Swapping residues in a nanobody against the diol dehydratase-reactivating factor small subunit

The target is the small subunit of the diol dehydratase-reactivating factor from Klebsiella michiganensis, and the binder is a nanobody. All structures and the effects of all swaps are computed, not measured.

Target sequence: MNGNHSAPAIAIAVIDGCDGLWREVLLGIEEEGIPFRLQHHPAGEVVDSAWQAARSSPLLVGIACDRHMLVVHYKNLPASAPLFTLMHHQDSQAHRNTGNNAARLVKGIPFRDLNSEATGEQQDE

Starting nanobody: QLQLVESGGGLVQAGGSMRLSCAASRNVNYFYMGWHRQAPGKQRELVAKIVGSLITYADSVKGRFTISRDNTKNTVYLQMNSLKVEDTAVYYCAALDLTDLDLYWGQGTQVTVSS

Modelled complex:
């Protein structure tokens, strides 16, 4: 009997085998004490995949990543407007804080501040 | 129930400025607060958002629009400068509060930019 896959977890859609590039994000989720489950996809658009992952999880938070970006989404947001978009080239603290904040969304507690000067970072490419 | 009320819209000439306000009916720990817009015949699109302390702008408005908040008034603002005709749309405020984690929308306020 294999019912333990039904345990609540953040669903993470891993596109094109990218999960190794995002290890610091995964560590950020783990240190907040929230479980996650990787779901491998051969292809997909990252923003929509994150939203679909959020809708598939009882925790209402979904993540998707490809080799260039990782997106954190929430079931109740518009599909085109995710909470966080993280580019792979951003530093390891940005990666770690993104994982922390995905887990904090699950817990319903305030986000960790990345920096008061982080204005516009998600739009800078 | 969280209620959001937008105000400040109207008619403005291209190149002009306008400030939109979104007042919340109660103190909101700003989990997500954002401005979206919908032009006739188009899908609603994000303009600017605040997620925790992180502010993000759509490319089409970066450098011209500024989102800000006044926590003492439970109000979020959108300062729109150097307005263009393509900025014409109904502007909607949206918020997601830590208390219930539902997304709330205001009724919208029309912004019309004339050439």
């Amino acid at each position: 009997m294999n019912g333990n896959h039904s345990a609540p977890a953040i669903a993470i859609a891993v596109i094109d085998g990218c999960d190794g590039l995002w290890r610091e994000v995964l560590l950020g989720i783990e240190e907040e004490g929230i479980p996650f489950r990787l779901q491998h996809h051969p292809a997909g658009e990252v923003v929509d995949s994150a939203w679909q992952a959020a809708r598939s999880s009882p925790l209402l938070v979904g993540i998707a990543c490809d080799r260039h970006m990782l997106v954190v989404h929430y079931k109740n947001l518009p599909a085109s407007a995710p909470l966080f978009t993280l580019m792979h080239h951003q530093d390891s603290q940005a990666h770690r804080n993104t994982g922390n904040n995905a887990a904090r969304l699950v817990k319903g507690i305030p986000f960790r501040d990345l920096n008061s000067e982080a204005t516009g970072e998600q739009q800078d490419e | 129930q969280l209620q959001l009320v937008e105000s400040g819209g109207g008619l403005v000439q291209a190149g002009g400025s306008m400030r939109l306000s979104c007042a919340a009916s109660r103190n909101v720990n700003y989990f997500y607060m954002g401005w979206h817009r919908q032009a006739p015949g188009k899908q609603r699109e994000l303009v600017a958002k605040i997620v925790g302390s992180l502010i993000t702008y759509a490319d089409s408005v970066k450098g011209r629009f500024t989102i800000s908040r006044d926590n003492t008034k439970n109000t979020v603002y959108l300062q729109m400068n150097s307005l263009k005709v393509e900025d014409t749309a109904v502007y909607y405020c949206a918020a997601l509060d830590l208390t219930d984690l539902d997304l709330y929308w205001g009724q919208g306020t029309q912004v019309t930019v004339s050439s």

Residues are numbered sequentially along each chain, not by an antibody scheme, and belong to the nanobody unless marked as the target's.

In the starting design, CDR1 lays F31 against target L105 and F111, and Y32 against target L77 and L83. In CDR2, V51 nestles among target L83, F84 and F111, while K49 hydrogen-bonds to the backbone of target P82 and L83, and S53 to target D113. CDR3 covers target Y74, N76 and L77, and framework residues H36 and W105 meet target P78. Each mutant is compared with the parent sequence, the best design up to that point.

What does L98->F + T99->S do in CDR3?

Prediction: The pair is tolerated, without gain, and the parent sequence stays. L98 only grazes the target's G108 to P110 loop, whereas F98 rests on target L105 and G108. Position 99 makes no lasting contact either way. The closer fit brings no net benefit here.

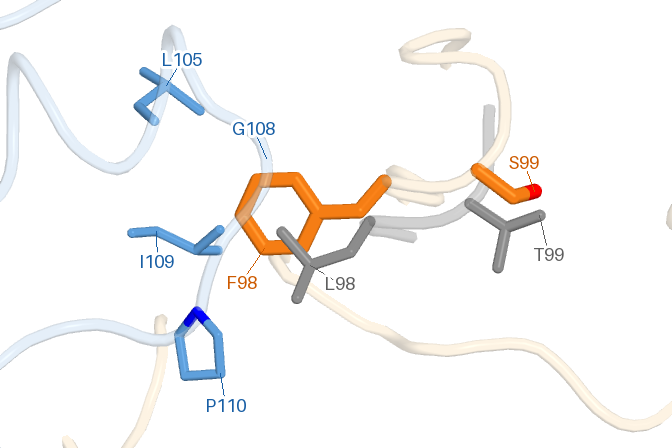
L98->F + T99->S, with old side chains in gray, new ones in orange and target L105, G108, I109 and P110 in blue. Dashes in these pictures mark polar contacts in a single prediction; the discussion ignores those that don't recur across predictions.

How does Y32->I + A58->S, spanning CDR1 and CDR2, fare?

Prediction: It is strongly disfavored by the calculation and is dropped. The mutant cannot be placed reliably on the target. Since Y32 lies against target L77 and L83 while A58 has no stable partner, the branched isoleucine is the likelier culprit, though neither swap is tested alone.

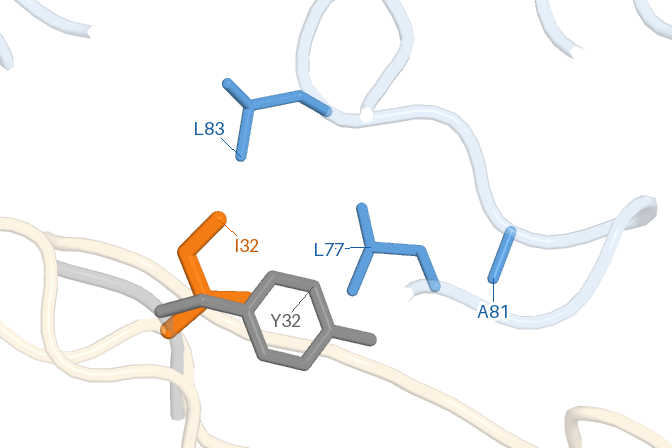
Y32->I beside target L77, A81 and L83.

What follows from Y57->S + L101->Y, in CDR2 and CDR3?

Prediction: The modelled interaction is about as strong as before, so the parent sequence stands. Like leucine, Y101 leans on target Y74 and hydrogen-bonds through its backbone to target Y74 and N76. Backbone bonds need no particular side chain, which may explain the tolerance. S57 brushes target Q122, where Y57 has no regular contact.

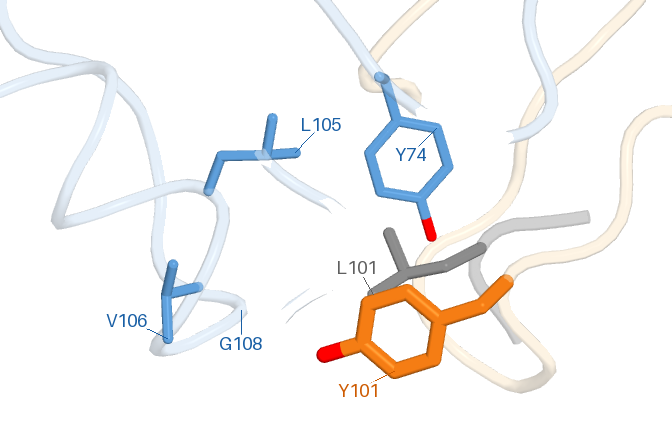
L101->Y near target Y74, L105 and G108.

Does L103->F in CDR3 make a difference?

Prediction: It is harmless but no better in silico, and is not kept. The ring retains leucine's contacts with target N76 and L77 and also reaches target P78. The nanobody shifts, however, and K49 loses its bond to target L83, perhaps offsetting the addition.

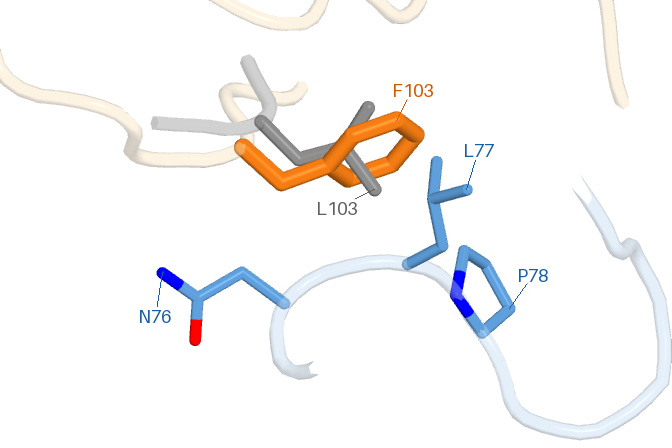
L103->F with target N76, L77 and P78.

What is the effect of L54->T in CDR2?

Prediction: It is probably harmful and is left out. Neither side chain holds on to the target, so local contacts offer no explanation. The nanobody does move, drawing V51 away from target L83 and F111.

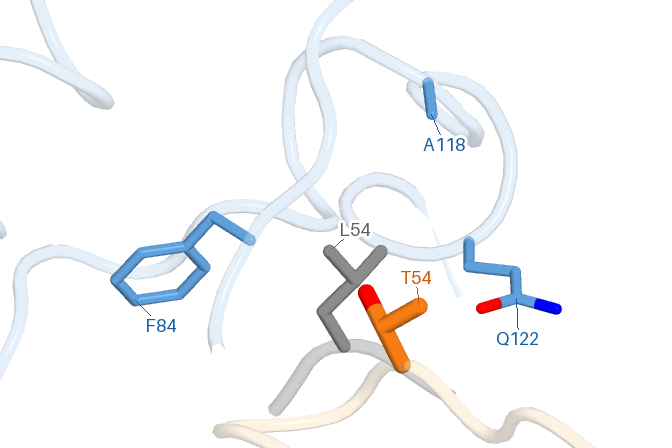
L54->T with target F84, A118 and Q122.

How does L98->F + D102->E in CDR3 compare?

Prediction: It outperforms the parent sequence in silico and replaces it. In a shifted pose, F98 settles on target I109 and P110, nonpolar surfaces suited to a ring, which leucine only grazes. E102 merely skims target N76, to which D102 hydrogen-bonds. Since F98 brings no gain alongside S99, the benefit may depend on this pairing.

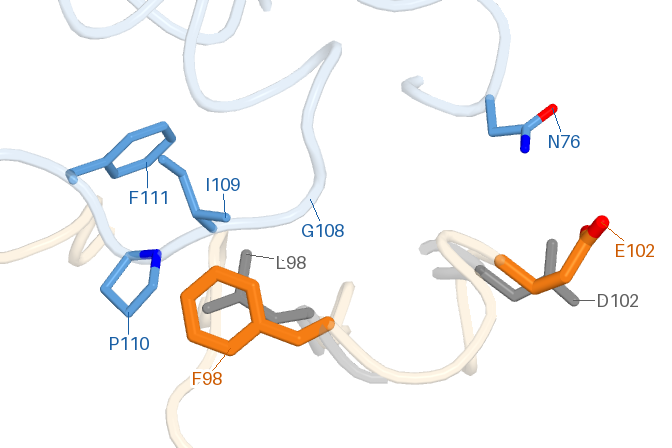
L98->F + D102->E with target N76, I109, P110 and F111.

What comes of F31->L + L101->S, in CDR1 and CDR3?

Prediction: The modelled interaction gets weaker, and the mutant is discarded. L31 still meets target L105 and F111 but gives up target G108 and I109. S101 keeps the backbone bonds and trades nonpolar contact with target Y74 for a hydrogen bond. Either swap could be responsible, and the accompanying shift also separates V51 from target F111.

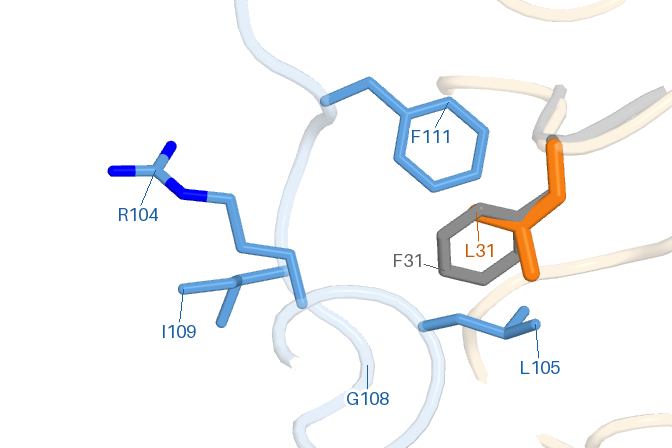
F31->L among target L105, G108, I109 and F111.

What happens with E102->D alone?

Prediction: It is slightly disfavored, so E102 stays in CDR3. Aspartate restores the hydrogen bond to target N76, while K49 loses its bond to target L83. This isolates a small preference for glutamate that the residue's own contacts do not explain.

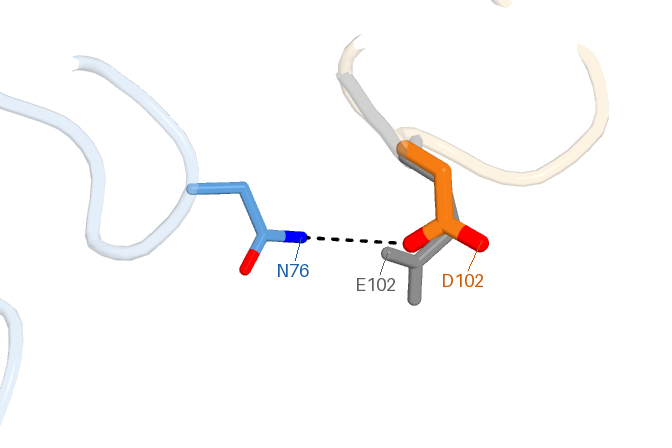
E102->D next to target N76.

How does the interface respond to F31->A in CDR1?

Prediction: The modelled interaction gets much stronger, and this mutant becomes the parent sequence. F31 spreads over target L105, G108, I109 and F111, whereas A31 touches only target F111. Meanwhile F98 now reaches that same residue. A plausible reading is that the nanobody's rings at 31 and 98 crowd one patch, and trimming the first lets the second seat properly. Leucine at 31 may still be too large, or its benefit may be masked by the S101 that accompanies it.

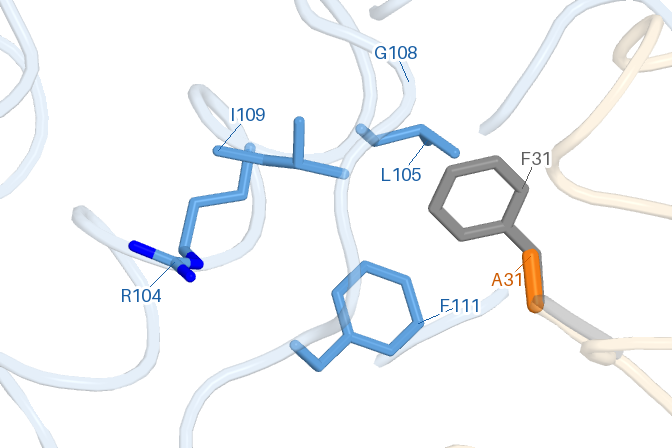
F31->A facing target L105, G108, I109 and F111.

Does S53->T in CDR2 matter?

Prediction: It is tolerated, with no advantage, and is not adopted. Serine's hydrogen bond to target D113 gives way to glancing contact with target S116, E117 and Q122. Gains elsewhere, including a salt bridge from K49 to target E121, may compensate.

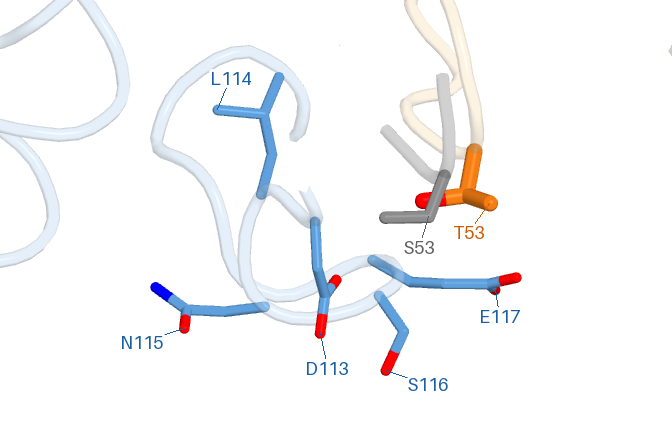
S53->T along target D113 to E117.

What does D97->A + T99->S in CDR3 bring?

Prediction: It is slightly advantageous, and both swaps join the parent sequence. Neither position engages the target consistently, before or after, although H36 gains contact with target P78. An indirect effect on the loop around F98 is possible, but neither swap can be credited alone.

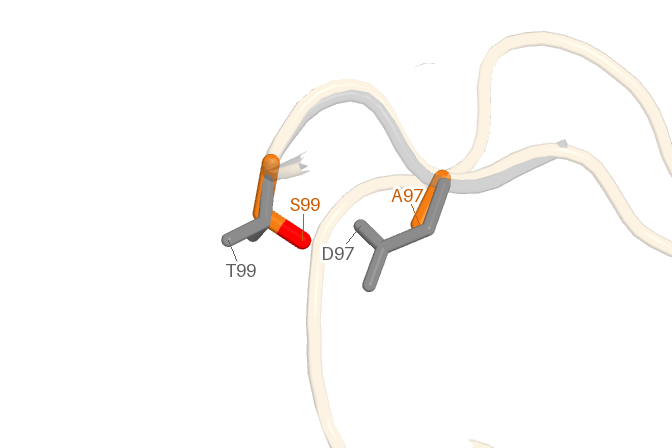
D97->A + T99->S, with no target residue near enough to draw.

What is expected of S53->L + L54->Y in CDR2?

Prediction: It underperforms slightly in silico and is set aside. L53 lacks the hydroxyl of serine and loses the bond to the backbone of target L114. Y54 keeps leucine's contacts with target L114 and T119, extends to target G120 and E121, and bonds to the backbone of target N115 and T119. Those gains may be outweighed by contacts lost elsewhere, at target N76, P78 and A81.

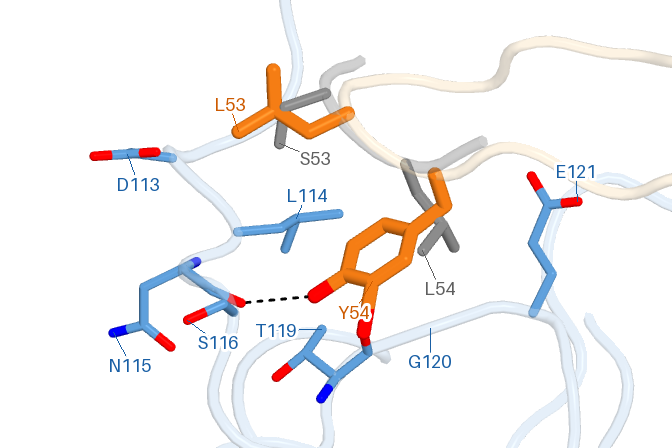
S53->L + L54->Y with target D113, L114, N115, T119 and E121.

Where does A31->F + F98->R, in CDR1 and CDR3, lead?

Prediction: It is damaging, so A31 and F98 remain. F31 reclaims its broad patch, while R98 lies along target G108 to P110 and bonds to the backbone of target G108, but misses target F111. The pose shifts, and framework contacts with target P78 and A81 are lost. This fits the crowding idea, though placing a charge on a nonpolar surface could also be costly.

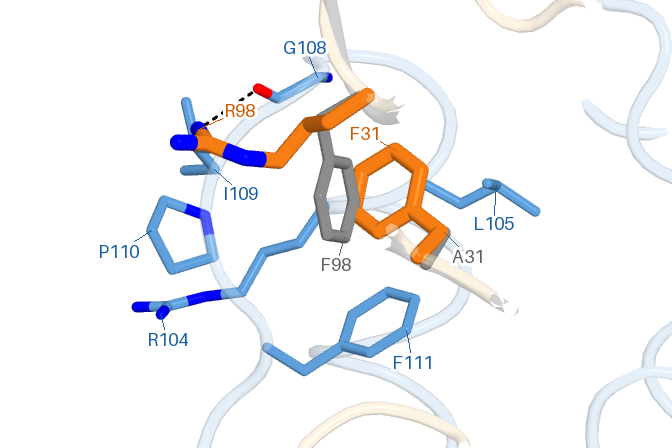
A31->F + F98->R around target L105 and G108 to F111.

How is V51->L + G52->F in CDR2 received?

Prediction: It is severely harmful and is rejected. No dependable binding arrangement emerges. In the parent sequence, V51 fits among target L83, F84 and F111, with G52 just grazing the last of these. There may be no room for the added bulk, or the loop may need glycine's flexibility.

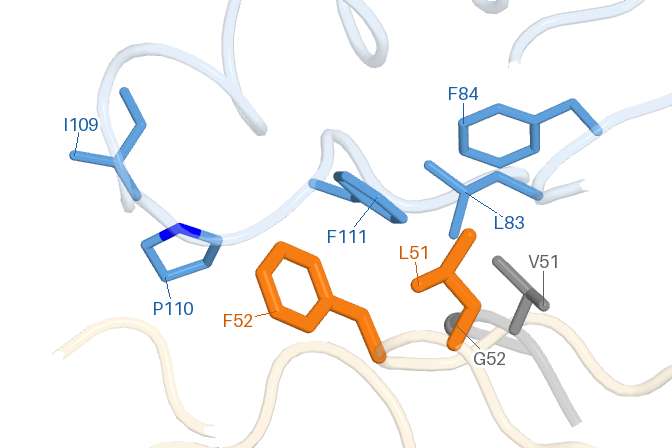
V51->L + G52->F beside target L83, F84 and F111.

What results from F98->Y + E102->D in CDR3?

Prediction: It is disfavored by the calculation, leaving the parent sequence unchanged. Y98 covers the same stretch of target, G108 to F111, and adds a bond to the backbone of target F111. D102, like glutamate, only skims target N76. The nanobody shifts, and Y32 parts from target L83. Aspartate carries a small penalty by itself in an earlier mutant, so tyrosine may not deserve all the blame.

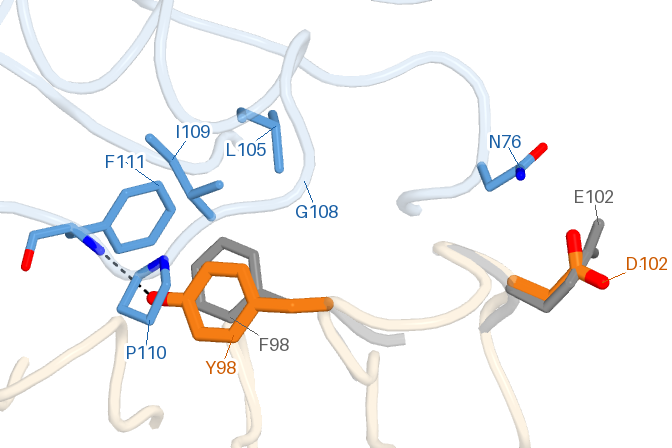
F98->Y + E102->D with target N76 and G108 to F111.

What about L54->T + L96->I, in CDR2 and CDR3?

Prediction: It performs on a par with the parent sequence and is not retained. T54 lets go of target L114 and T119 and only brushes target E125. I96 keeps target Y74 and adds target L77, while the side chain of L101 slips off target Y74. The gains and losses may roughly cancel.

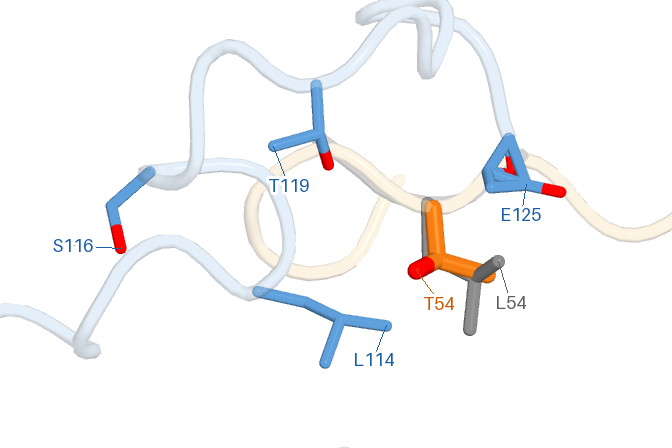
L54->T near target L114, T119 and E125.

What does the calculation make of V51->A + F98->A, in CDR2 and CDR3?

Prediction: The modelled interaction gets much weaker, and the parent sequence is kept. A51 still meets target L83 and F84 but no longer reaches target F111. A98 touches only target G108, where phenylalanine covers the whole stretch from G108 to F111. The nanobody shifts, and its framework pulls away from target P78 and A81. Both swaps strip nonpolar contact from target F111, a likely cause of the decline, although their separate shares cannot be told apart.

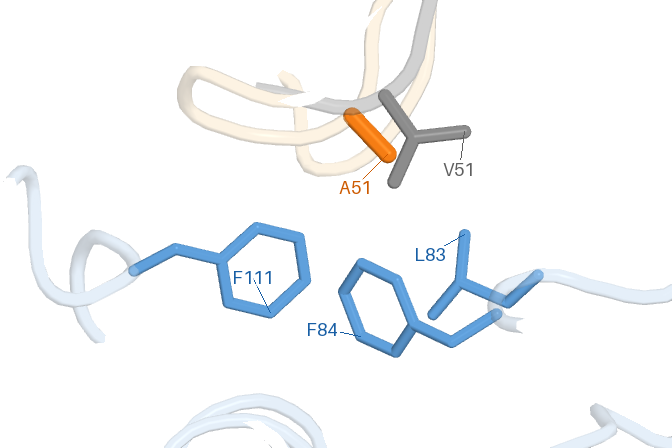
V51->A with target L83, F84 and F111.

How does Y32->M + I55->N, in CDR1 and CDR2, turn out?

Prediction: It is harmless but unhelpful, and the parent sequence holds. M32 touches target L77 and L83 more lightly than tyrosine does, and N55 loses a faint contact with target D124. A ring at 32 thus seems dispensable, and flexible methionine may fit where isoleucine struggles.

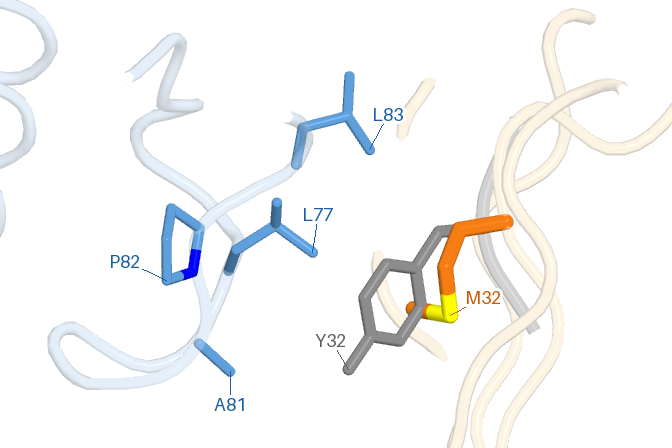
Y32->M with target L77, A81, P82 and L83.

What does K49->T + L54->T do in CDR2?

Prediction: The modelled interaction is essentially unchanged, and neither swap is carried forward. Both threonines sit free of the target, giving up the bond from K49 to the backbone of target P82 and the contacts of L54 with target L114 and T119. These interactions appear to contribute little in this background.

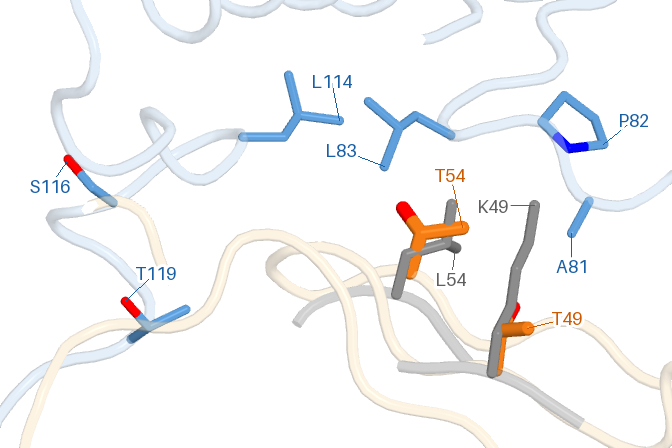
K49->T + L54->T with target P82, L83, L114 and T119.

The best design overall carries F31->A + D97->A + L98->F + T99->S + D102->E. It far outperforms the starting design in silico, and its interface is predicted with confidence.

Final nanobody: QLQLVESGGGLVQAGGSMRLSCAASRNVNYAYMGWHRQAPGKQRELVAKIVGSLITYADSVKGRFTISRDNTKNTVYLQMNSLKVEDTAVYYCAALAFSDLELYWGQGTQVTVSS

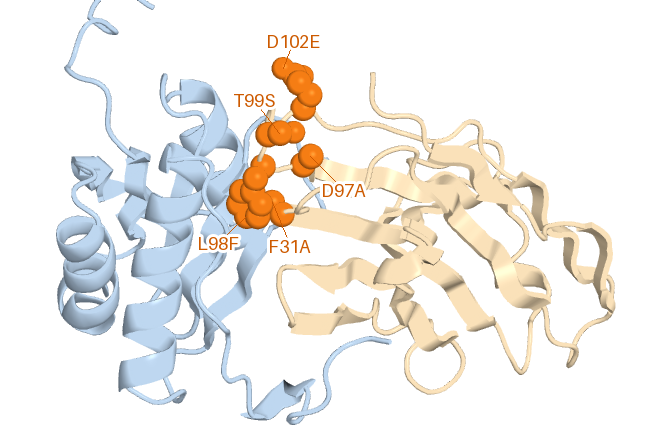
The whole final complex, with the target in pale blue, the nanobody in pale orange and the side chains that differ from the start as orange spheres.

The predictions favor a binder that covers the nonpolar patch around target F111 without crowding it. That means phenylalanine at 98 along target G108 to F111, a small alanine at 31, and valine at 51 among target L83, F84 and F111, with glycine beside it at 52. Shrinking position 31 gives the largest gain traced to a single swap, even though that residue ends up touching less of the target.

The other side of the modelled interface rests on target Y74 to P78. Nonpolar side chains suit 96, 101 and 103, where leucine serves and isoleucine, tyrosine and phenylalanine, respectively, are tolerated. The backbone of 101 supplies hydrogen bonds, and framework H36 and W105 cover target P78. Position 32 accepts tyrosine or methionine near target L77 and L83. Glutamate at 102 and the pair A97 and S99 are slightly preferred, for reasons their own contacts do not reveal.

The calculation most strongly disfavors enlarging 51 and 52 together, cutting both 51 and 98 down to alanine, and the mutant with isoleucine at 32. Mutants with arginine or tyrosine at 98, or serine at 101, also fall behind, though each carries a second swap. Added contacts with the target's C-terminal stretch bring no net predicted gain, so the predictions favor a close nonpolar fit at the center of the site over extra polar bonds at its edge.